The target was bacterial ribosome-binding factor A.

Target sequence: MHVKRADRVGVLVQREISDLLLTKIKDPRLDLVTITQVRISDNLQSARIYFCAAGGDERKESVLAGFHSAVGYLKRELGCRLELRNVPELKFIYDESFDRAAALNEVFETMHNETN

Starting binder sequence: SEPERELIAFFLGLYVALQKTDKPDELYKKAKKYLRKNFGELMHSFQYRQHEKLAEKVLARRRAQ

Predicted structure:
């Protein structure tokens, strides 16, 4: 089975958006946001961009607002970096898989708890 | 990709803990040891490298305060 062009583009989009979030975007609503998966439609007209954020689901709406504010910039950078004539429409989808922050906080508190 | 998702979950928790702790350098040292022990096979992955840079950015913020 051939690796679909949509799957290859999805990997590149994930990497380029992740780099932009780390190195270029200064919007505090998009701070500590992770792109977990990108699914490009077979006709390359849309991209579903899954994200999570430190702090969990309470940040969901703020992060979405930040992405909506940044979408024009993100599309321009993707077009330039990936040399795309037609940049797919970007749809940002919260990834609920990572909403277990409380259990992980206990692990980190155990690591930190030498101050007793 | 289950190990990769567990890695992401660990880092998300780490960012929150680094922002709250009174000893961020000590917490980060312990977190790095934990990562080497439990996620060593992923050390060269995109997700590990990306999250390591982000954790160091959080730590640098704490040092600047």
């Amino acid at each position: 089975m051939h690796v679909k062009r949509a799957d290859r583009v999805g990997v590149l989009v994930q990497r380029e958006i992740s780099d932009l979030l780390l190195t270029k975007i200064k919007d505090p609503r998009l701070d500590l946001v992770t792109i977990t998966q990108v699914r490009i439609s077979d006709n390359l007209q849309s991209a579903r961009i899954y994200f999570c954020a430190a702090g969990g689901d309470e940040r969901k709406e703020s992060v979405l607002a930040g992405f909506h504010s940044a979408v024009g910039y993100l599309k321009r950078e993707l077009g330039c970096r990936l040399e795309l004539r037609n940049v797919p429409e970007l749809k940002f989808i919260y990834d609920e898989s990572f909403d277990r922050a409380a259990a992980l906080n206990e692990v980190f508190e155990t690591m930190h708890n030498e101050t007793n | 990709s289950e190990p990769e998702r567990e890695l992401i979950a660990f880092f998300l928790g780490l960012y929150v803990a680094l922002q709250k702790t009174d000893k961020p350098d000590e917490l980060y040292k312990k977190a790095k040891k934990y990562l080497r022990k439990n996620f060593g096979e992923l050390m060269h992955s995109f997700q590990y490298r990306q999250h390591e840079k982000l954790a160091e950015k959080v730590l640098a913020r704490r040092r600047a305060q």

Every structure and binding outcome described here came from computational prediction, and none was measured.

## Mutant 1: position 23

With K to R at position 23, predicted binding to the target was maintained. The binder's K23, in a loop, had rested against target T115, whereas arginine found no lasting partner. That contact therefore seemed to contribute little. The starting design remained the parent sequence, the best design so far and the basis for the next mutant.

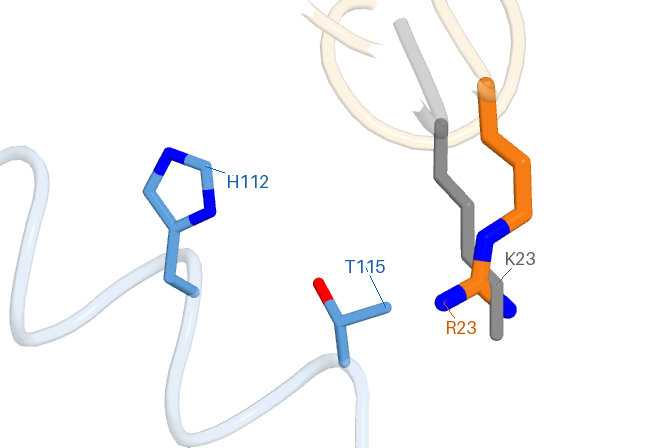
K to R at position 23, with the old side chain in gray, the new one in orange and target H112 and T115 in blue. Dashes in these pictures mark polar contacts in a single prediction; some don't hold up in repeat predictions, and the text doesn't count them.

## Mutant 2: position 19

Q to R at position 19 made for an essentially unchanged binder in the prediction. Both side chains only grazed target L32 from helix 1, so the added charge had nothing to pair with. Elsewhere, binder K57 came near the similarly charged target K26. The mutation was not kept.

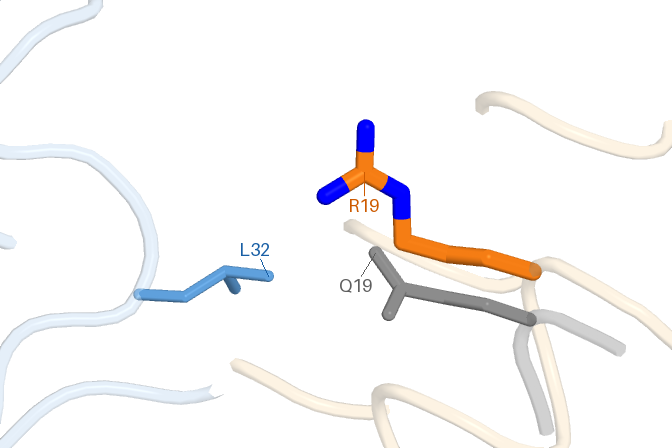
Q to R at position 19, shown with target L32.

## Mutant 3: position 15

Against the parent sequence, Y to I at position 15 was predicted to give a better binder. Isoleucine, on helix 1, lay against target A54 as tyrosine had. Binder K57 exchanged a hydrogen bond to the target's L22 backbone for a salt bridge with target D31, while binder A17 and T21 lost their contacts with target F108 and H112, respectively.

A compact hydrophobic side chain may have suited this nonpolar spot better than a large phenol ring, although the local contacts did not establish the cause. This mutant became the parent sequence.

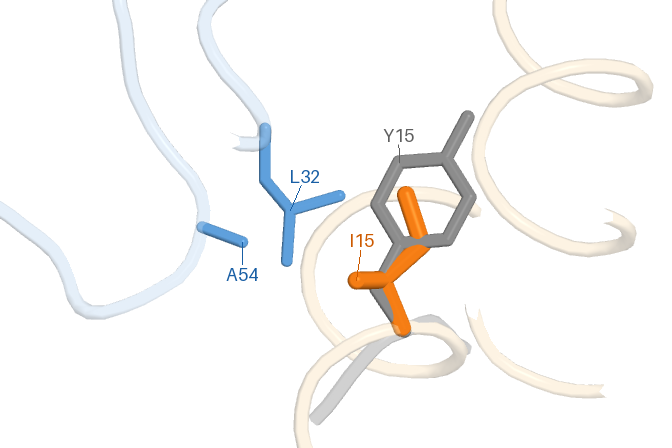
Y to I at position 15, shown with target L32 and A54.

## Mutant 4: positions 13, 17, 44 and 50

Carrying G to E at position 13, A to R at position 17, H to G at position 44 and Q to H at position 50, the binder improved on the parent sequence in predicted binding.

On binder helix 1, G13 had only brushed target L104 and F108, and A17 had no stable contact. E13 now packed against target A101, L104 and F108, while R17 lay on target F108 and hydrogen-bonded to target N105. Long charged side chains can do this because their stems are nonpolar. Binder E2 and A9 also engaged target R100.

Loop position 44 stayed off the target, and H50, on binder helix 3, retained glutamine's contact with target S18. Filling space along helix 1 was a plausible explanation, but no mutation was isolated. All four were carried forward.

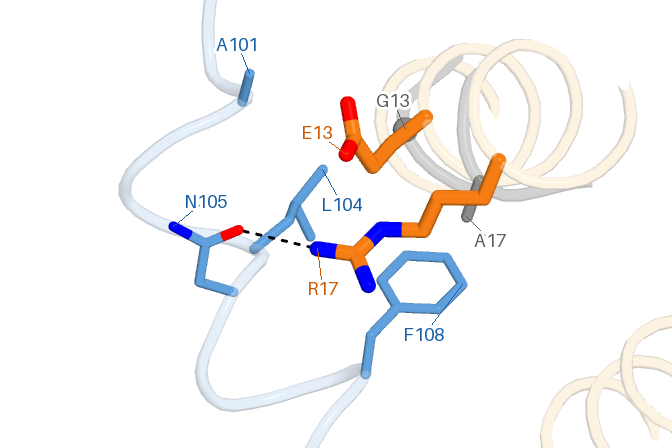
G to E at position 13 and A to R at position 17, shown with target A101, L104, N105 and F108.

## Mutant 5: position 57

With K to Y at position 57 in place, the binder was predicted to underperform the parent sequence. The lysine on helix 3 had formed a salt bridge with target D31. Tyrosine hydrogen-bonded to that aspartate and packed against target L32, but this apparently did not repay the loss of the charge pair. Lysine was retained.

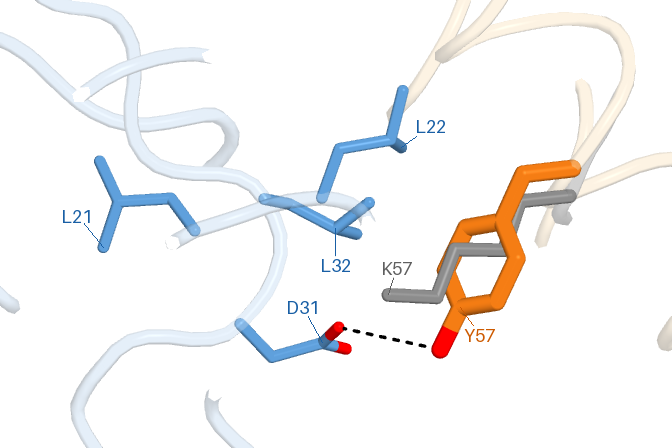
K to Y at position 57, shown with target L22, D31 and L32.

## Mutant 6: position 2

With E to W at position 2 applied, binding was expected to hold steady. Tryptophan, near the start of helix 1, gave up glutamate's salt bridge with target R100 and made no stable contact of its own. Binder E6 paired with that arginine instead, perhaps compensating. The parent sequence stayed as it was.

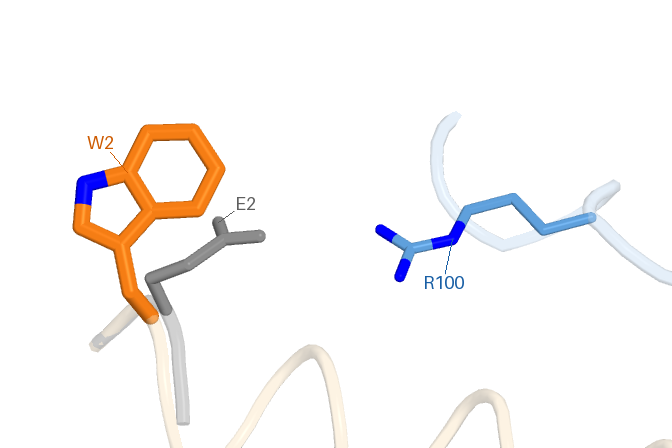
E to W at position 2, shown with target R100.

## Mutant 7: positions 13, 15, 50 and 54

Together, E to K at position 13, I to Y at position 15, H to Q at position 50 and L to K at position 54 made for about the same predicted binding.

Binder K13 still lay on target L104 and F108 and added a hydrogen bond to target N105. Positions 15 and 50 kept their partners. Binder K54 left target L22, stayed on target L32 and hydrogen-bonded to target T34 and the V33 backbone. These new bonds may have offset the return of the less favored tyrosine, but the effects could not be separated. None was kept.

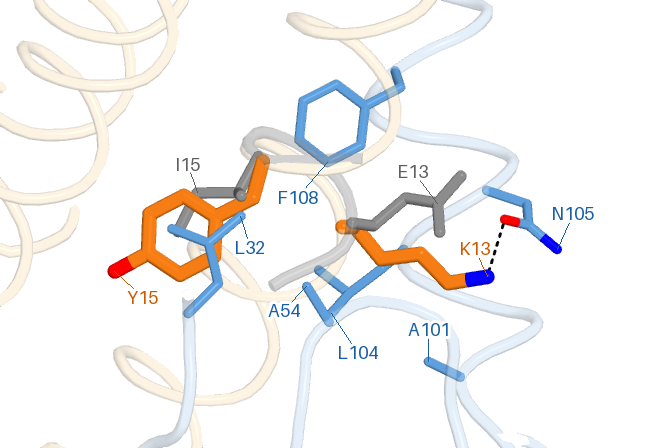
E to K at position 13 and I to Y at position 15, shown with target L32, A54, L104, N105 and F108.

## Mutant 8: positions 33, 46, 51 and 53

K to L at position 33, F to Q at position 46, H to E at position 51 and K to M at position 53 were together predicted to leave a poorer binder than the parent sequence.

Binder F46, on helix 3, had covered target R15 and S18, whereas glutamine held neither. The neighboring binder Q47 also lost its hydrogen bond to the target's I35 backbone. Binder E51 and M53 preserved the contacts with target T34 and L22, respectively, and position 33, on helix 2, was hardly involved. Losing the aromatic ring was thus the likeliest cause, though it was not isolated. The set was discarded.

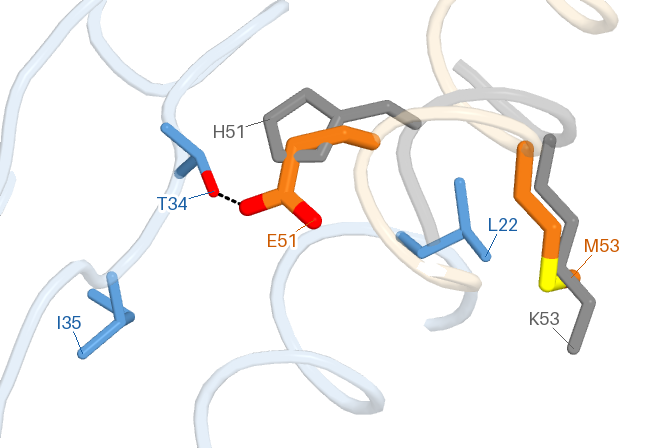
H to E at position 51 and K to M at position 53, shown with target L22, T34 and I35.

## Mutant 9: position 46

Carrying F to Y at position 46, the binder was impaired in predicted binding relative to the parent sequence. Tyrosine stayed against target R15 and hydrogen-bonded to its backbone, but no longer covered target S18. The bond from binder Q47 to target I35 disappeared again. Accommodating the hydroxyl may have shifted this part of helix 3, costing more than the new bond returned. Phenylalanine was retained.

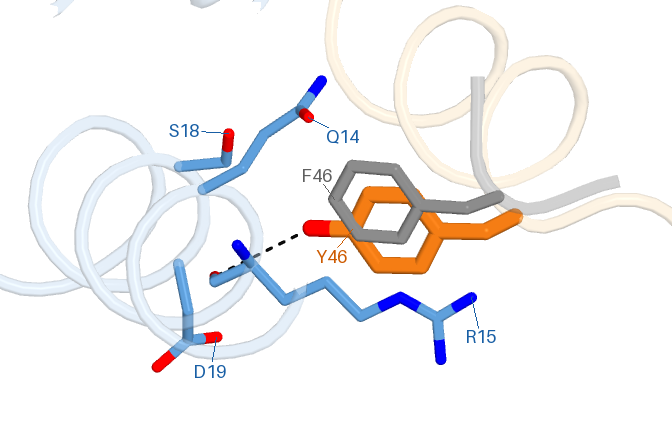
F to Y at position 46, shown with target Q14, R15, S18 and D19.

## Mutant 10: position 13

With E to D at position 13, the binder appeared in the prediction to match the parent sequence. The shorter acid no longer reached target A101 but still met target L104 and F108. Binder E2 and A9 let go of target R100, while binder L12 gained target F98. Glutamate's extra reach seemed dispensable, but the mutation was not adopted.

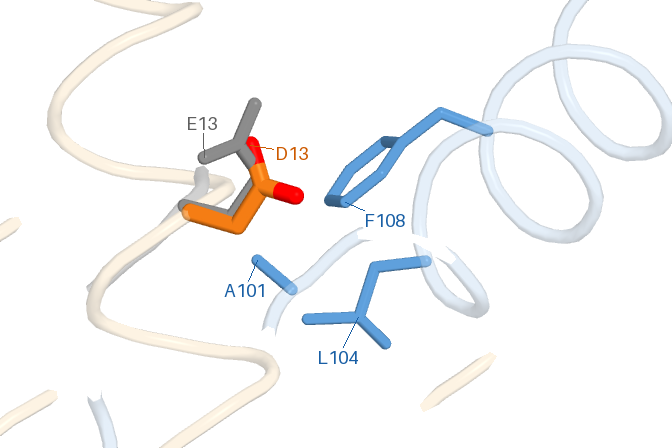
E to D at position 13, shown with target A101, L104 and F108.

## Mutant 11: position 10

With F to W at position 10 applied, modelled binding was maintained. The phenylalanine on helix 1 had sat against target V107, F108 and M111, and tryptophan kept the latter two. This hydrophobic face of the target helix apparently accepted either aromatic ring, with no reward for the larger. The parent sequence was unchanged.

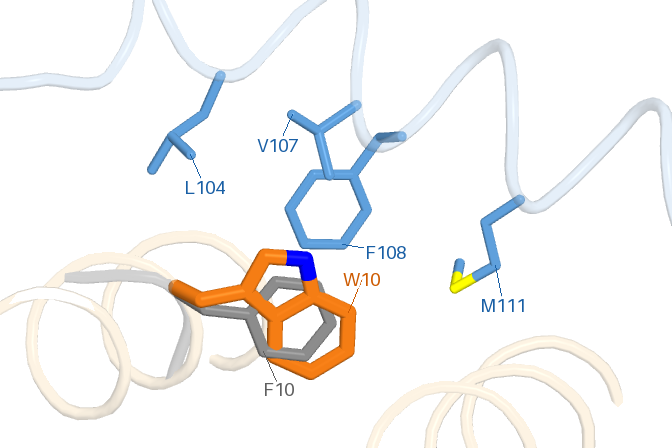
F to W at position 10, shown with target L104, V107, F108 and M111.

## Mutant 12: position 8

I to W at position 8 made for a far worse binder in the prediction. The isoleucine on helix 1 had packed against target F98. Tryptophan kept that contact and also reached T36 on a target strand, while binder Q47 lost its bond to the adjacent target I35. The bulky ring may have crowded the binder against that strand, though the contacts alone did not explain so large a drop. Isoleucine stayed.

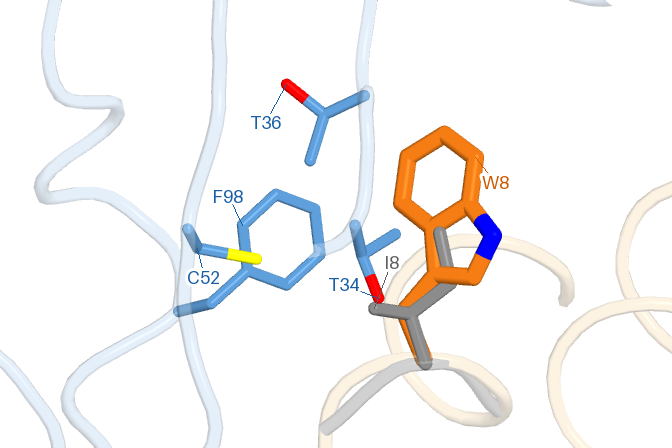
I to W at position 8, shown with target T34, T36, C52 and F98.

## Mutant 13: position 50

Against the parent sequence, H to S at position 50 was predicted to weaken binding. Histidine had rested on target S18, which serine scarcely reached. Binder A9 and L12 also lost contact with target R100 and A54, respectively. Serine was probably too short to span a gap that both histidine and glutamine had bridged, and it was not kept.

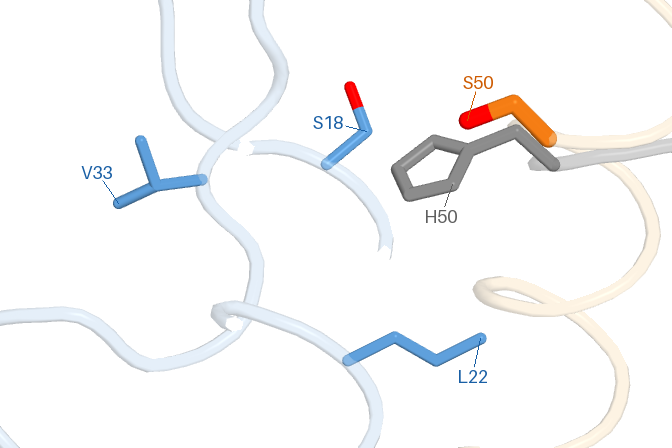
H to S at position 50, shown with target S18, L22 and V33.

## Mutant 14: position 13

Carrying E to R at position 13, the binder was about level with the parent sequence in computed binding. Arginine preserved the packing against target A101, L104 and F108 and added hydrogen bonds to the backbone of target F98 and D99, while contacts elsewhere with target R100 and V107 were lost. Tolerance of either charge suggested that packing mattered more here than electrostatics. Glutamate remained.

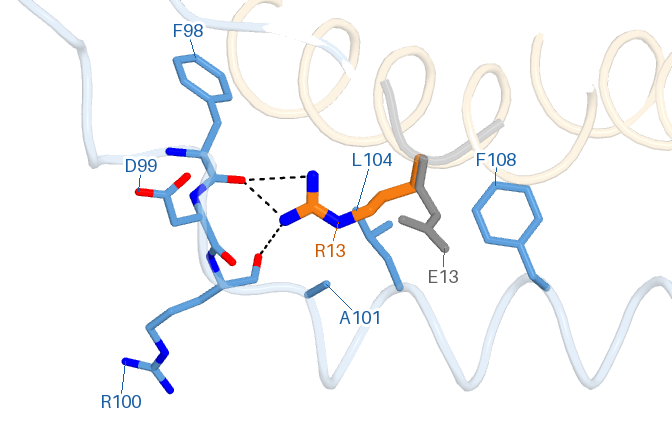
E to R at position 13, shown with target F98, D99, A101, L104 and F108.

## Mutant 15: position 51

With H to N at position 51 in place, the binder was predicted to outbind the parent sequence. The histidine on helix 3 had both pressed against and hydrogen-bonded to T34 on a target strand, and asparagine kept only the bond. Binder L12 traded target A54 for target A53 and F98, and binder F46 gained target Q14. The smaller amide may have let the surrounding surfaces settle together while still satisfying the threonine. This mutant became the parent sequence.

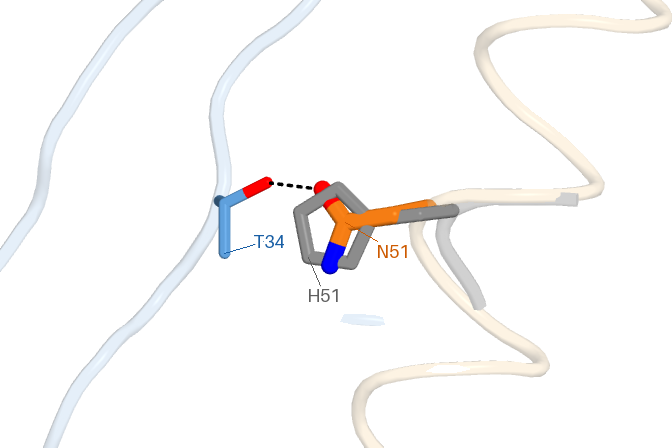
H to N at position 51, shown with target T34.

## Mutant 16: positions 10, 33, 58 and 61

With F to N at position 10, K to F at position 33, V to L at position 58 and R to N at position 61, predicted binding was greatly reduced.

Binder N10 touched target L104 and hydrogen-bonded to its backbone, but abandoned the hydrophobic patch of target V107, F108 and M111. On binder helix 3, L58 lost valine's contact with target L32, and N61 lost arginine's salt bridge with target D31. Binder F33 found no partner. Weakening two separate parts of the interface probably explained the drop, although each mutation's share was unknown. All four were discarded.

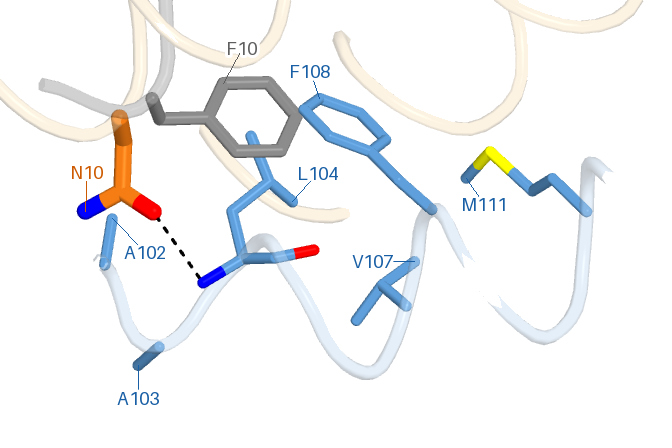
F to N at position 10, shown with target L104, V107, F108 and M111.

## Mutant 17: positions 9, 33, 50 and 54

A to S at position 9, K to G at position 33, H to Y at position 50 and L to V at position 54 made for a binder predicted to be about as good as the parent sequence.

By now, binder H50 touched target S18, L22 and T34 and hydrogen-bonded to the target's V33 backbone. Tyrosine preserved all of this except the L22 contact, which may explain why it was tolerated. Binder V54 held target L32 but also lost target L22. Binder S9 left target R100 and only skimmed target F98 and L104, while G33 on the binder made no lasting contact. None of these mutations was carried forward.

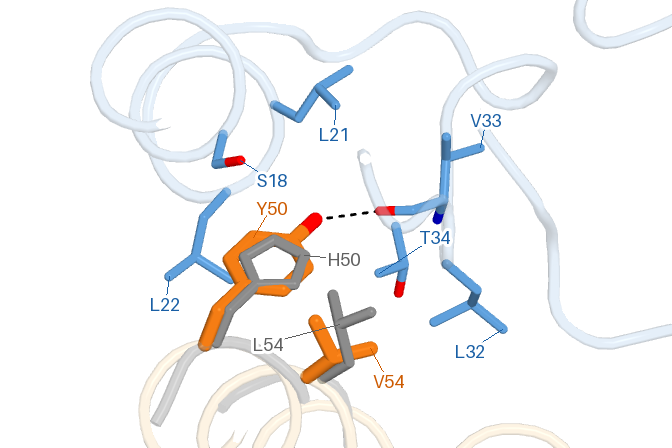
H to Y at position 50 and L to V at position 54, shown with target S18, L22, L32, V33 and T34.

## The resulting design

Mutant 15 was the best overall and was predicted to bind far better than the starting design, with a confidently modelled interface. It carried G to E at position 13, Y to I at position 15, A to R at position 17, H to G at position 44, Q to H at position 50 and H to N at position 51.

Final binder sequence: SEPERELIAFFLELIVRLQKTDKPDELYKKAKKYLRKNFGELMGSFQYRHNEKLAEKVLARRRAQ

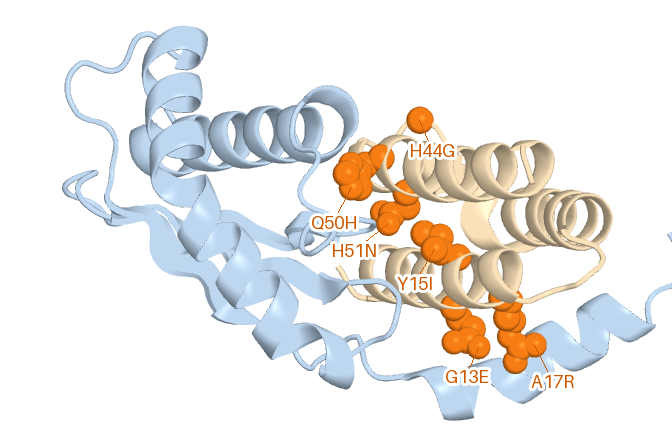
The final complex, with the target in pale blue, the binder in pale orange and the side chains that differ from the start as orange spheres.

On binder helix 1, the predictions favored an aromatic residue at position 10 against target F108 and M111, and compact hydrophobic isoleucines at position 8, against target F98, and position 15, against target L32 and A54. Side chains long enough to reach the target helix from positions 13 and 17 were favored as part of a group, and position 13 accepted either charge.

On binder helix 3, they favored phenylalanine at position 46, a residue large enough to reach target S18 at position 50, and asparagine at position 51 to bond with target T34. They also favored lysine at position 57 opposite target D31 and, less certainly, valine at position 58 and arginine at position 61 against the same target loop.

The changes to avoid were great bulk at position 8, a ring hydroxyl at position 46, a very short side chain at position 50, loss of charge at position 57 and probably a small polar residue at position 10. Every mutant that lost the bond from binder Q47 to the target's I35 backbone was also predicted to bind less well, whereas the salt bridge to target R100 seemed expendable. Overall, the predictions favored side chains that fitted their site over those that merely added contacts.